Editing an antibody Fv against an ESAT-6-like protein

The starting design is an antibody Fv, a pair of heavy-chain and light-chain variable domains, with no settled position on its target, an ESAT-6-like protein from Bacillota. Every structure and outcome here is a computed prediction, and none has been tested in the lab.

Target sequence: MSQLKISAADLQQYAAQLKNMEQEMNAIFLSIEAKMHDVQSFWTSPASSRLMEEFSRLHPVFDTYVQTIENHANYLSQTALAYEENETIMENAFHA

Starting design: VH: QVQLQESGPGLVKPSQTLSLTCSFSGFSLSSIGSVVGWIRQPSGKGLEWLAYIITDDVKYYNPSLKSRLTISKDTSKNQVSLKITSVTAADTAVYFCARIIRRSLAYWGQGTLVTVSS VL: DIQMTQSTSSLSASVGDRVTITCRASQRIDNNLAWYQQKPGKAVKLLIYYASRLQSGVPSRFSGSGSGTDYTLTISSLQQEDFATYFCQQNVSLPMTFGQGTKLEIK

This is the structural model for those sequences.
Amino acid sequence: MSQLKISAADLQQYAAQLKNMEQEMNAIFLSIEAKMHDVQSFWTSPASSRLMEEFSRLHPVFDTYVQTIENHANYLSQTALAYEENETIMENAFHA
Amino acid sequence: QVQLQESGPGLVKPSQTLSLTCSFSGFSLSSIGSVVGWIRQPSGKGLEWLAYIITDDVKYYNPSLKSRLTISKDTSKNQVSLKITSVTAADTAVYFCARIIRRSLAYWGQGTLVTVSS
Amino acid sequence: DIQMTQSTSSLSASVGDRVTITCRASQRIDNNLAWYQQKPGKAVKLLIYYASRLQSGVPSRFSGSGSGTDYTLTISSLQQEDFATYFCQQNVSLPMTFGQGTKLEIK
């Protein structure tokens, strides 16, 4: 049997790369939130409160994006396990 | 698979500086996006958030303690540190580091007890 | 600062019970709330984020609900390993703040 182009280990590596991208998105969103909070440290008014209220409506959107990437990484890991199992079954059937 | 471990002095004398270190396995601080915070819990009391760090230029401190706190990352050692100056008995607590994901403390260390006593 | 109040400091329950733990914020936090489990000598564990979203690896018997200022954590069928202290935490506003905790004990 020749060597496969994509292995279960390769798919696990891609899952890890998506997990790192999840971390990067998480940090970007937290940095934006911290900057918005910094505005309030020197600007307290009804206008700044309204701005923070509007921004806070993005929290569930940010959380959903981070979770979606995590879900895709998990799916790749499960798919890699299934491919490895299927390759083993096919190999045994050919040599039985 | 993500693990955090706090390291601290155990005992510190009043007026000295308390230094804490958080070490990581299962992820790297050199990757963009590792966000780490510190929390403490005095004996039999509630939890108090102290600080978090995103980058050396983006950090936030609890205002009640801000003048005494310094948080930093050392990506070459894969560590985050916290310093608390001018400690008193009120700083006696178990100190935790935690990784922040989706604005929540997703992974915590087991904590390290620090006692401030003369 | 937003104060988080868990009005019950201790609960006694038996394995198999349905348990509800409550948390109230001093102002609207609009689902920006997390629940944590703490056992002595163990790392604290995130259970629920954004009021009702289950953290990966947490058993489905845990659920969160609520809105505005009033939130609950529910354990649908209590297991032996669920005896612990539970904290709520708001993350809408800095500084992040925690409830005082609710200790769940074996009856």

Residues are numbered sequentially along each chain, without an antibody numbering scheme. Each candidate is made from, and compared with, the best design so far, called the parent sequence.

The first candidate is heavy-chain I32F + light-chain Y50E, and its predicted effect is neutral. It puts an aromatic ring into CDR-H1 and trades one in CDR-L2 for a negative charge. Neither version of the antibody can be placed reliably on the target, so there are no contacts to interpret, and the parent sequence stays.

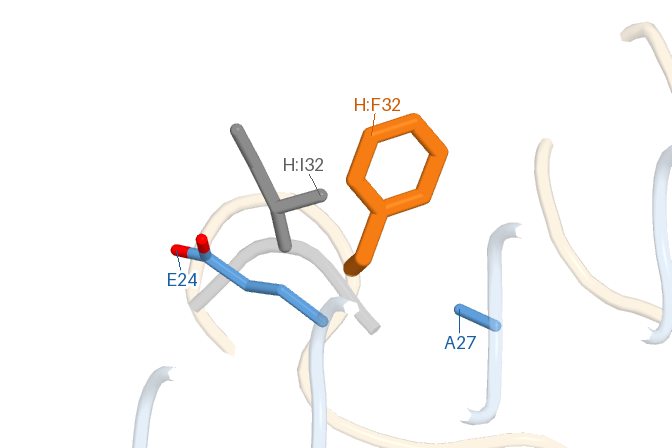
Heavy-chain I32F near target E24 and A27, with the old side chain in gray, the new one in orange and target residues in blue. Here and below, any dashes link polar atoms that lie close in one sampled model; the text follows the consensus of the predictions, so the two can differ.

Heavy-chain V35W has a negative predicted effect and is dropped. Tryptophan needs much more room than valine in CDR-H1, but the placement remains uncertain, so contacts cannot say whether crowding is the cause.

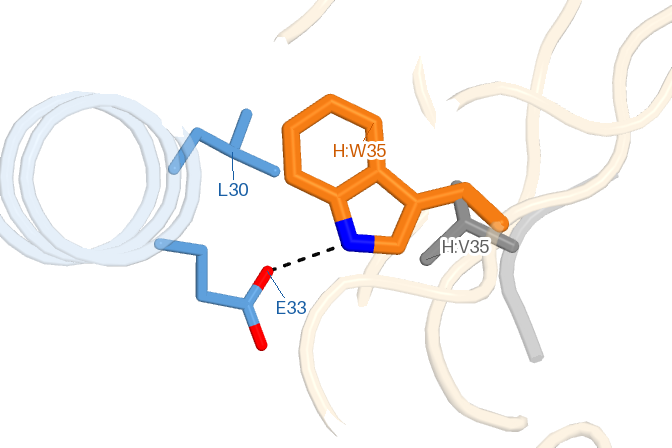
Heavy-chain V35W near target L30 and E33, with the old binder laid onto the new pose.

For heavy-chain R102N + light-chain Y49S, the predicted effect is negative. The pair removes a positive charge from CDR-H3 and an aromatic ring from the light-chain framework. No dependable interface emerges to explain the result, and neither edit is kept.

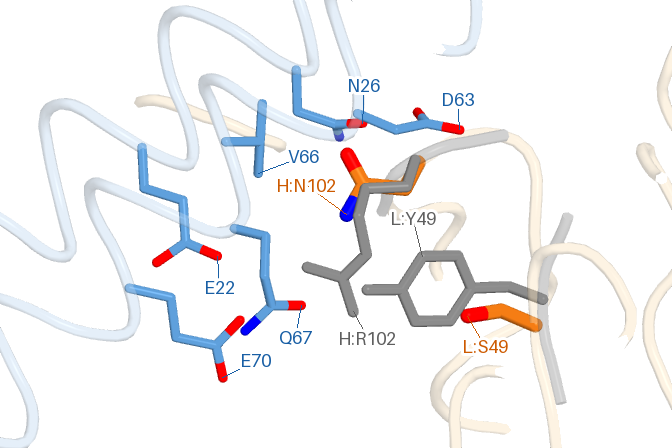
Heavy-chain R102N + light-chain Y49S with target E22, N26, D63, Q67 and E70.

Taken alone, heavy-chain R102N comes out negative in the prediction. Replacing the long, charged arginine with a short, neutral amide is not enough to settle the antibody, and the starting design remains the parent sequence.

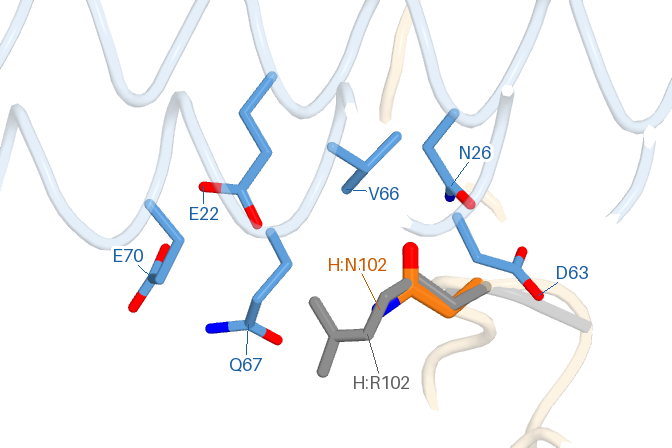
Heavy-chain R102N with target E22, N26, D63, Q67 and E70.

Heavy-chain R102N + light-chain N32H has a large positive predicted effect. The antibody now takes a well-defined position: heavy-chain N102 rests against target E22 and hydrogen-bonds to target N26, while light-chain H32, in CDR-L1, hydrogen-bonds to target D63. Only the histidine separates this candidate from the previous one, so it makes the difference in this background, perhaps because its ring presents a donor well to the aspartate. Whether it also needs the heavy-chain edit is untested. Both edits enter the parent sequence.

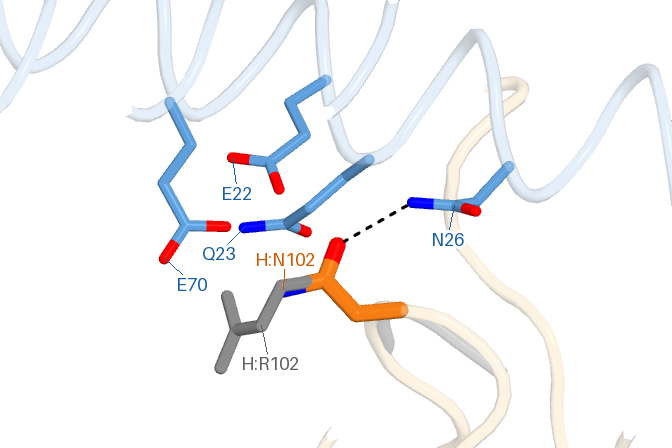
Heavy-chain R102N near target E22, Q23, N26 and E70, with the old binder laid onto the new pose.

With light-chain D30Y + H32N, the predicted effect is strongly negative, and the pair is discarded. In the parent sequence, light-chain D30 has no lasting contact and H32 bonds to target D63; after the edits, the whole placement is uncertain again. Losing the histidine is the likelier cause, since the candidate carrying only heavy-chain R102N is also unsettled.

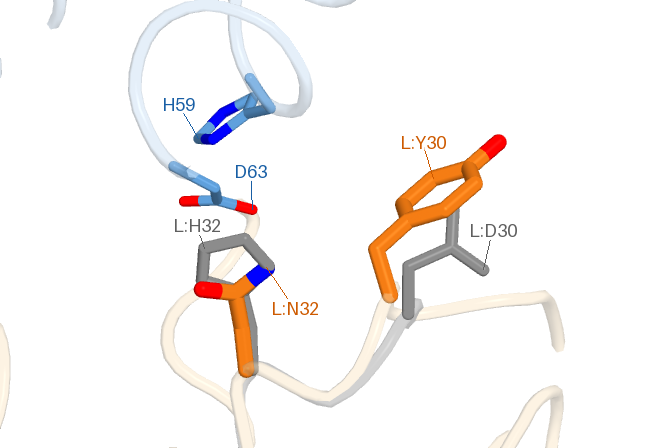
Light-chain D30Y + H32N near target H59 and D63, with the variant laid onto the earlier design's pose.

The predicted effect of light-chain V92Y is positive. This CDR-L3 position already hydrogen-bonds to target H59 through its backbone. Tyrosine keeps that bond and also lies against the histidine, probably because its broad ring covers surface that valine cannot reach. The edit is carried forward.

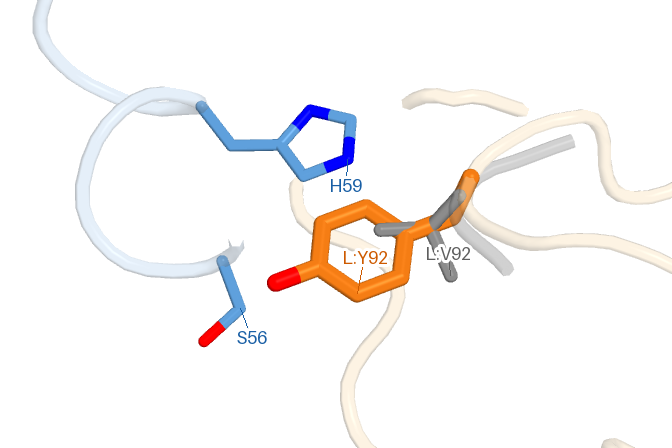
Light-chain V92Y beside target S56 and H59.

Heavy-chain V58W + light-chain R53H gives a large negative predicted effect. In CDR-H2, tryptophan keeps valine's contact with target S31 and extends to K35. In CDR-L2, the parent's arginine hydrogen-bonds to target Q67 and N71 and lies along E70 in a salt bridge, whereas the shorter, mostly uncharged histidine only grazes Q67 and E70. Heavy-chain backbone bonds to target Q23 also disappear, despite new contacts at target E22 and A34. Losing the arginine's network is a plausible cause, though the edits are not separated. Neither is kept.

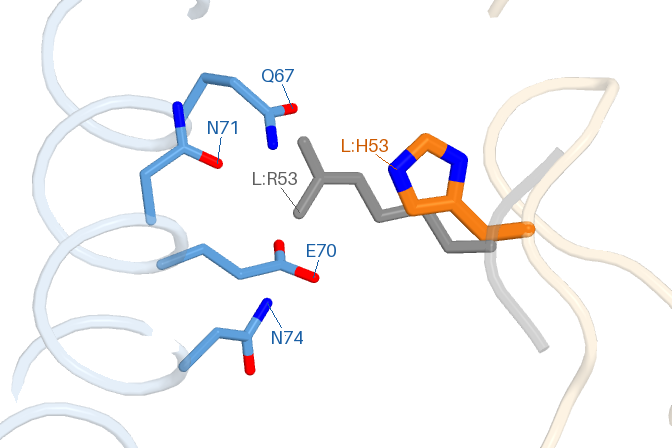
Light-chain R53H with target Q67, E70, N71 and N74.

For heavy-chain N102G + light-chain H32N, the prediction is negative, so the parent sequence stands. Heavy-chain N102 touches target E22, Q23 and N26, while glycine offers only a backbone bond to N26. Light-chain N32 bonds to target H59 instead of D63. The antibody shifts, gaining some heavy-chain contacts but losing those of heavy-chain I32 with target E24 and heavy-chain Y52 with target L30. Either edit could drive that movement.

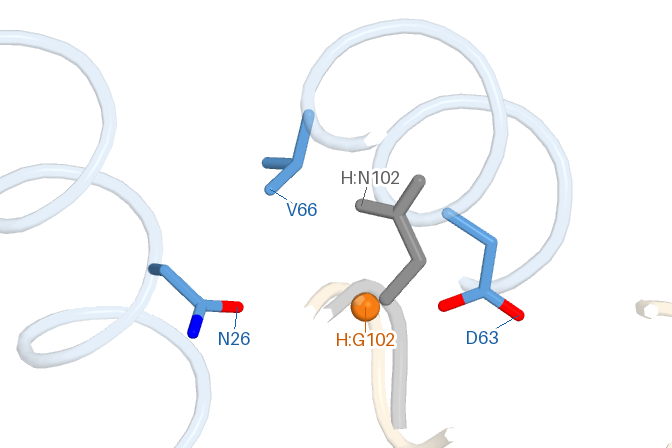
Heavy-chain N102G near target N26, D63 and V66, with the old binder laid onto the new pose.

Heavy-chain T55F + light-chain P95T has a positive predicted effect. Heavy-chain T55 has no regular partner, but phenylalanine at this CDR-H2 position settles onto target A27 and I28, a nonpolar patch on a helix. Next door, heavy-chain D56 gains a hydrogen bond to target S31 and a salt bridge to K35, although some backbone bonds are lost elsewhere. Light-chain position 95 has no steady contact before or after. The phenylalanine therefore looks the likelier contributor, but removing a CDR-L3 proline could act indirectly. Both edits join the parent sequence.

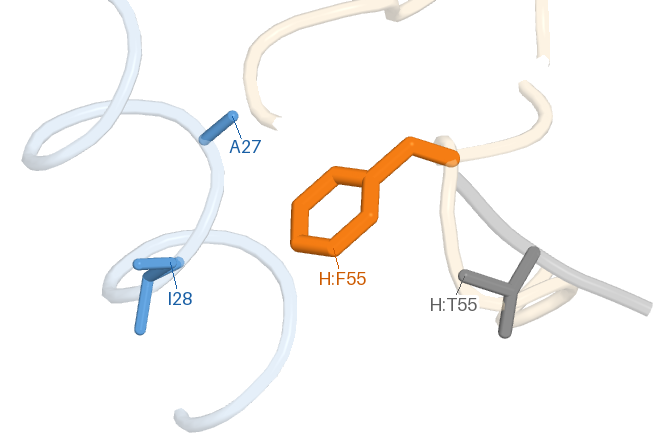
Heavy-chain T55F beside target A27 and I28.

The candidate with heavy-chain V58T + light-chain H32N is predicted to be neutral and is not adopted. Where valine leans on target K35, threonine hydrogen-bonds to both K35 and S31. Light-chain N32 keeps the bond to target D63 but loses the histidine's packing against H59 and D63. Gains and losses may cancel, or the more developed interface may now depend less on the histidine.

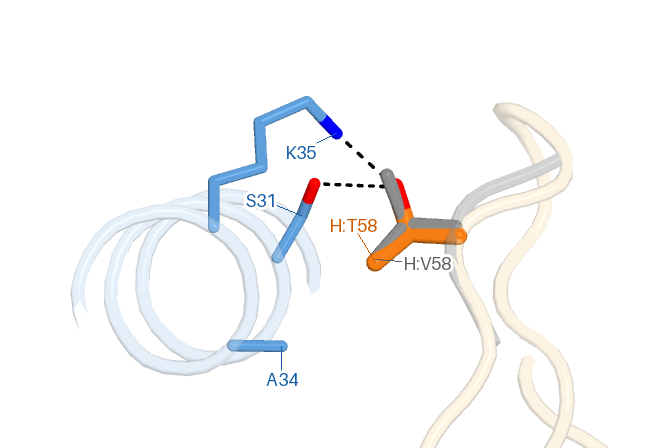
Heavy-chain V58T with target S31, A34 and K35.

Heavy-chain R103Y leaves the prediction essentially unchanged. The CDR-H3 arginine forms a salt bridge with target E33; tyrosine instead hydrogen-bonds to target N26 and sits against N26 and L30. This looks like an even trade between a charge pair and a mix of polar and nonpolar contacts. The parent sequence keeps arginine.

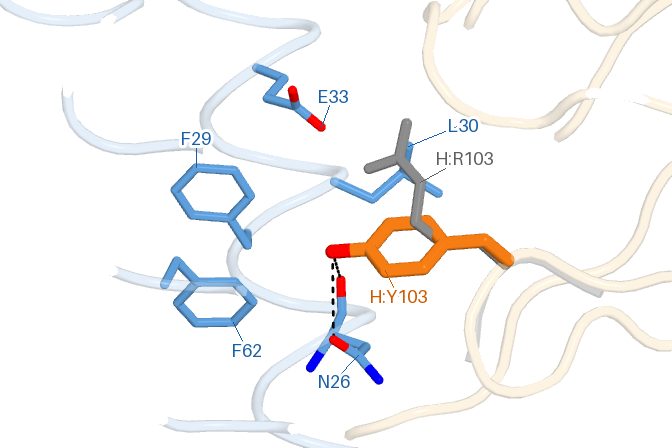
Heavy-chain R103Y among target N26, F29, L30, E33 and F62.

With heavy-chain Y60F + light-chain D30Y, the predicted effect is neutral. Phenylalanine meets target H37 as tyrosine does, suggesting that the hydroxyl adds little at this CDR-H2 position. Light-chain position 30 still finds no steady partner, and light-chain H32 loses its contact with target H59 at no clear cost. Neither edit is carried forward.

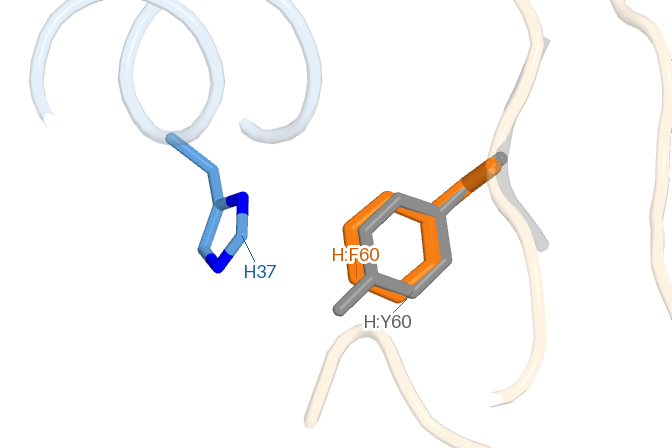
Heavy-chain Y60F beside target H37.

The predicted effect of heavy-chain I54E + light-chain R53G is strongly negative. The CDR-H2 isoleucine normally rests on target L30 and S31. Here the antibody sits differently, with the glutamate forming a salt bridge to target K19 and a hydrogen bond to N74, close to the like charge of E70. Glycine retains none of the arginine's contacts. Charging a nonpolar contact and deleting a polar network could each upset the fit, and both edits are dropped.

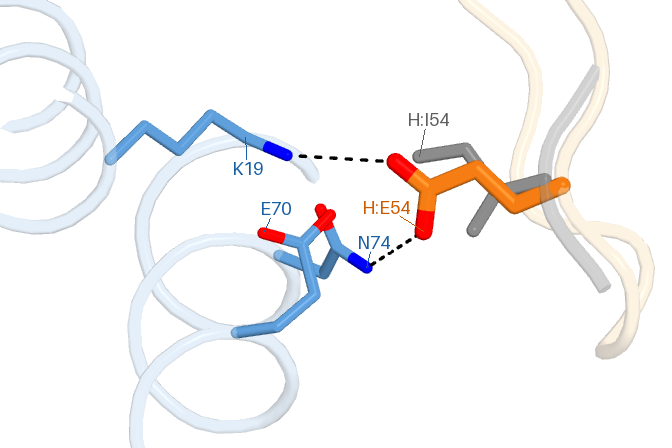
Heavy-chain I54E near target K19, E70 and N74, with the old binder laid onto the new pose.

Heavy-chain R103G + light-chain R53T has a large negative predicted effect and is set aside. Glycine gives up the salt bridge to target E33 with no contact in exchange. Threonine only brushes target E70 and N74, apparently too short to replace the arginine's bonds to Q67, E70 and N71. Every candidate that replaces light-chain R53 fares much worse, which points to its importance, though each carries a second edit.

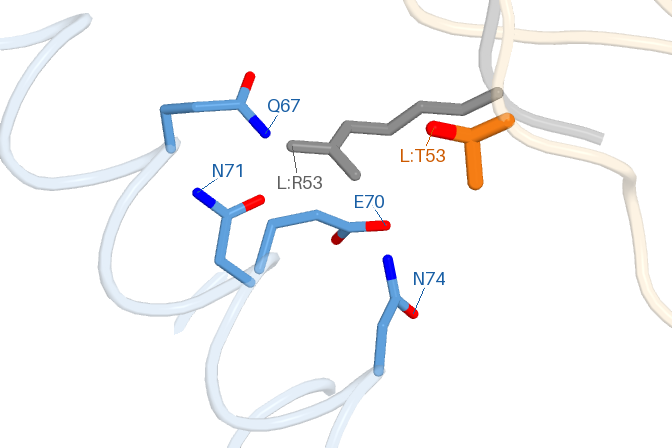
Light-chain R53T with target Q67, E70, N71 and N74.

For light-chain L94R, the predicted effect is negative. The CDR-L3 leucine nestles against target E33, A34 and H37. Arginine keeps E33 and H37, even adding a hydrogen bond to the latter, but loses A34. Nearby contacts rearrange, and heavy-chain Y60 comes away from target H37. A compact nonpolar side chain seems to fit this spot better than a long charged one, and leucine stays.

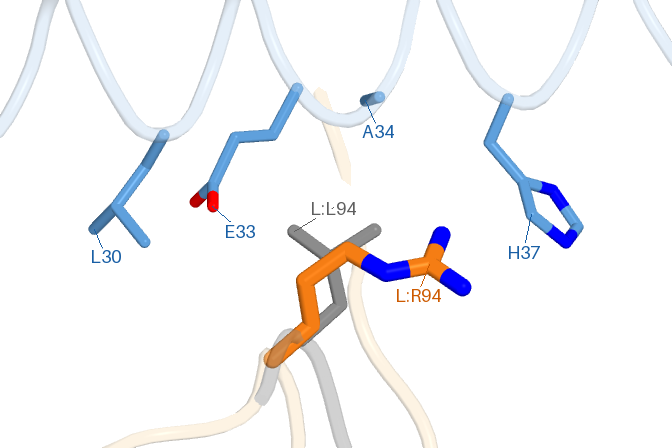
Light-chain L94R among target L30, E33, A34 and H37.

The best design overall carries heavy-chain R102N + T55F and light-chain N32H + V92Y + P95T. It is predicted to be far better than the start, with a confidently modelled interface.

Final design: VH: QVQLQESGPGLVKPSQTLSLTCSFSGFSLSSIGSVVGWIRQPSGKGLEWLAYIIFDDVKYYNPSLKSRLTISKDTSKNQVSLKITSVTAADTAVYFCARIINRSLAYWGQGTLVTVSS VL: DIQMTQSTSSLSASVGDRVTITCRASQRIDNHLAWYQQKPGKAVKLLIYYASRLQSGVPSRFSGSGSGTDYTLTISSLQQEDFATYFCQQNYSLTMTFGQGTKLEIK

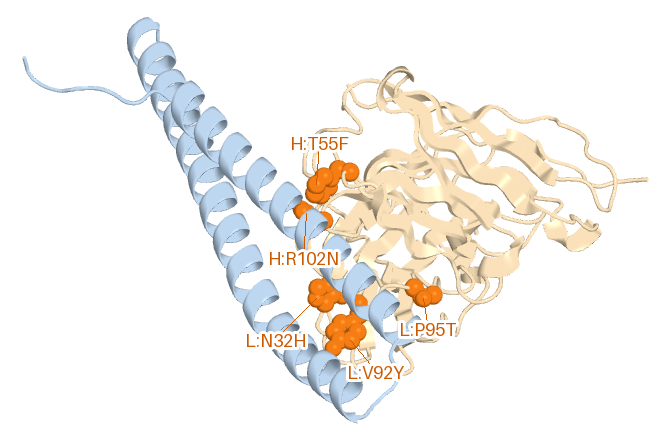
The whole final complex, with the target in pale blue, the binder in pale orange and side chains that differ from the start as orange spheres.

The predictions favor a binder that matches both the nonpolar and the polar parts of this target's helices. Along target A27 to H37, they favor nonpolar and aromatic side chains: heavy-chain F55 on A27 and I28, heavy-chain Y52 and I54 around L30, light-chain L94 by A34, and a ring at heavy-chain position 60 against H37. Polar partners border that patch, with heavy-chain N102 meeting target N26 and heavy-chain D56 meeting target S31 and K35. Heavy-chain position 103 accepts either arginine or tyrosine.

Along target H59 to N71, they favor an aromatic ring at light-chain position 92, a hydrogen-bond donor for target D63 at light-chain position 32, and the long, positive light-chain R53 reaching target Q67, E70 and N71. Histidine is the safer donor at light-chain position 32, although asparagine is tolerated in one combination. The predictions argue against shortening light-chain R53, charging heavy-chain I54 or light-chain L94, and reducing heavy-chain N102 or R103 to glycine. Of those cautions, only the one for light-chain L94 rests on an isolated edit; the others are inferred from pairs.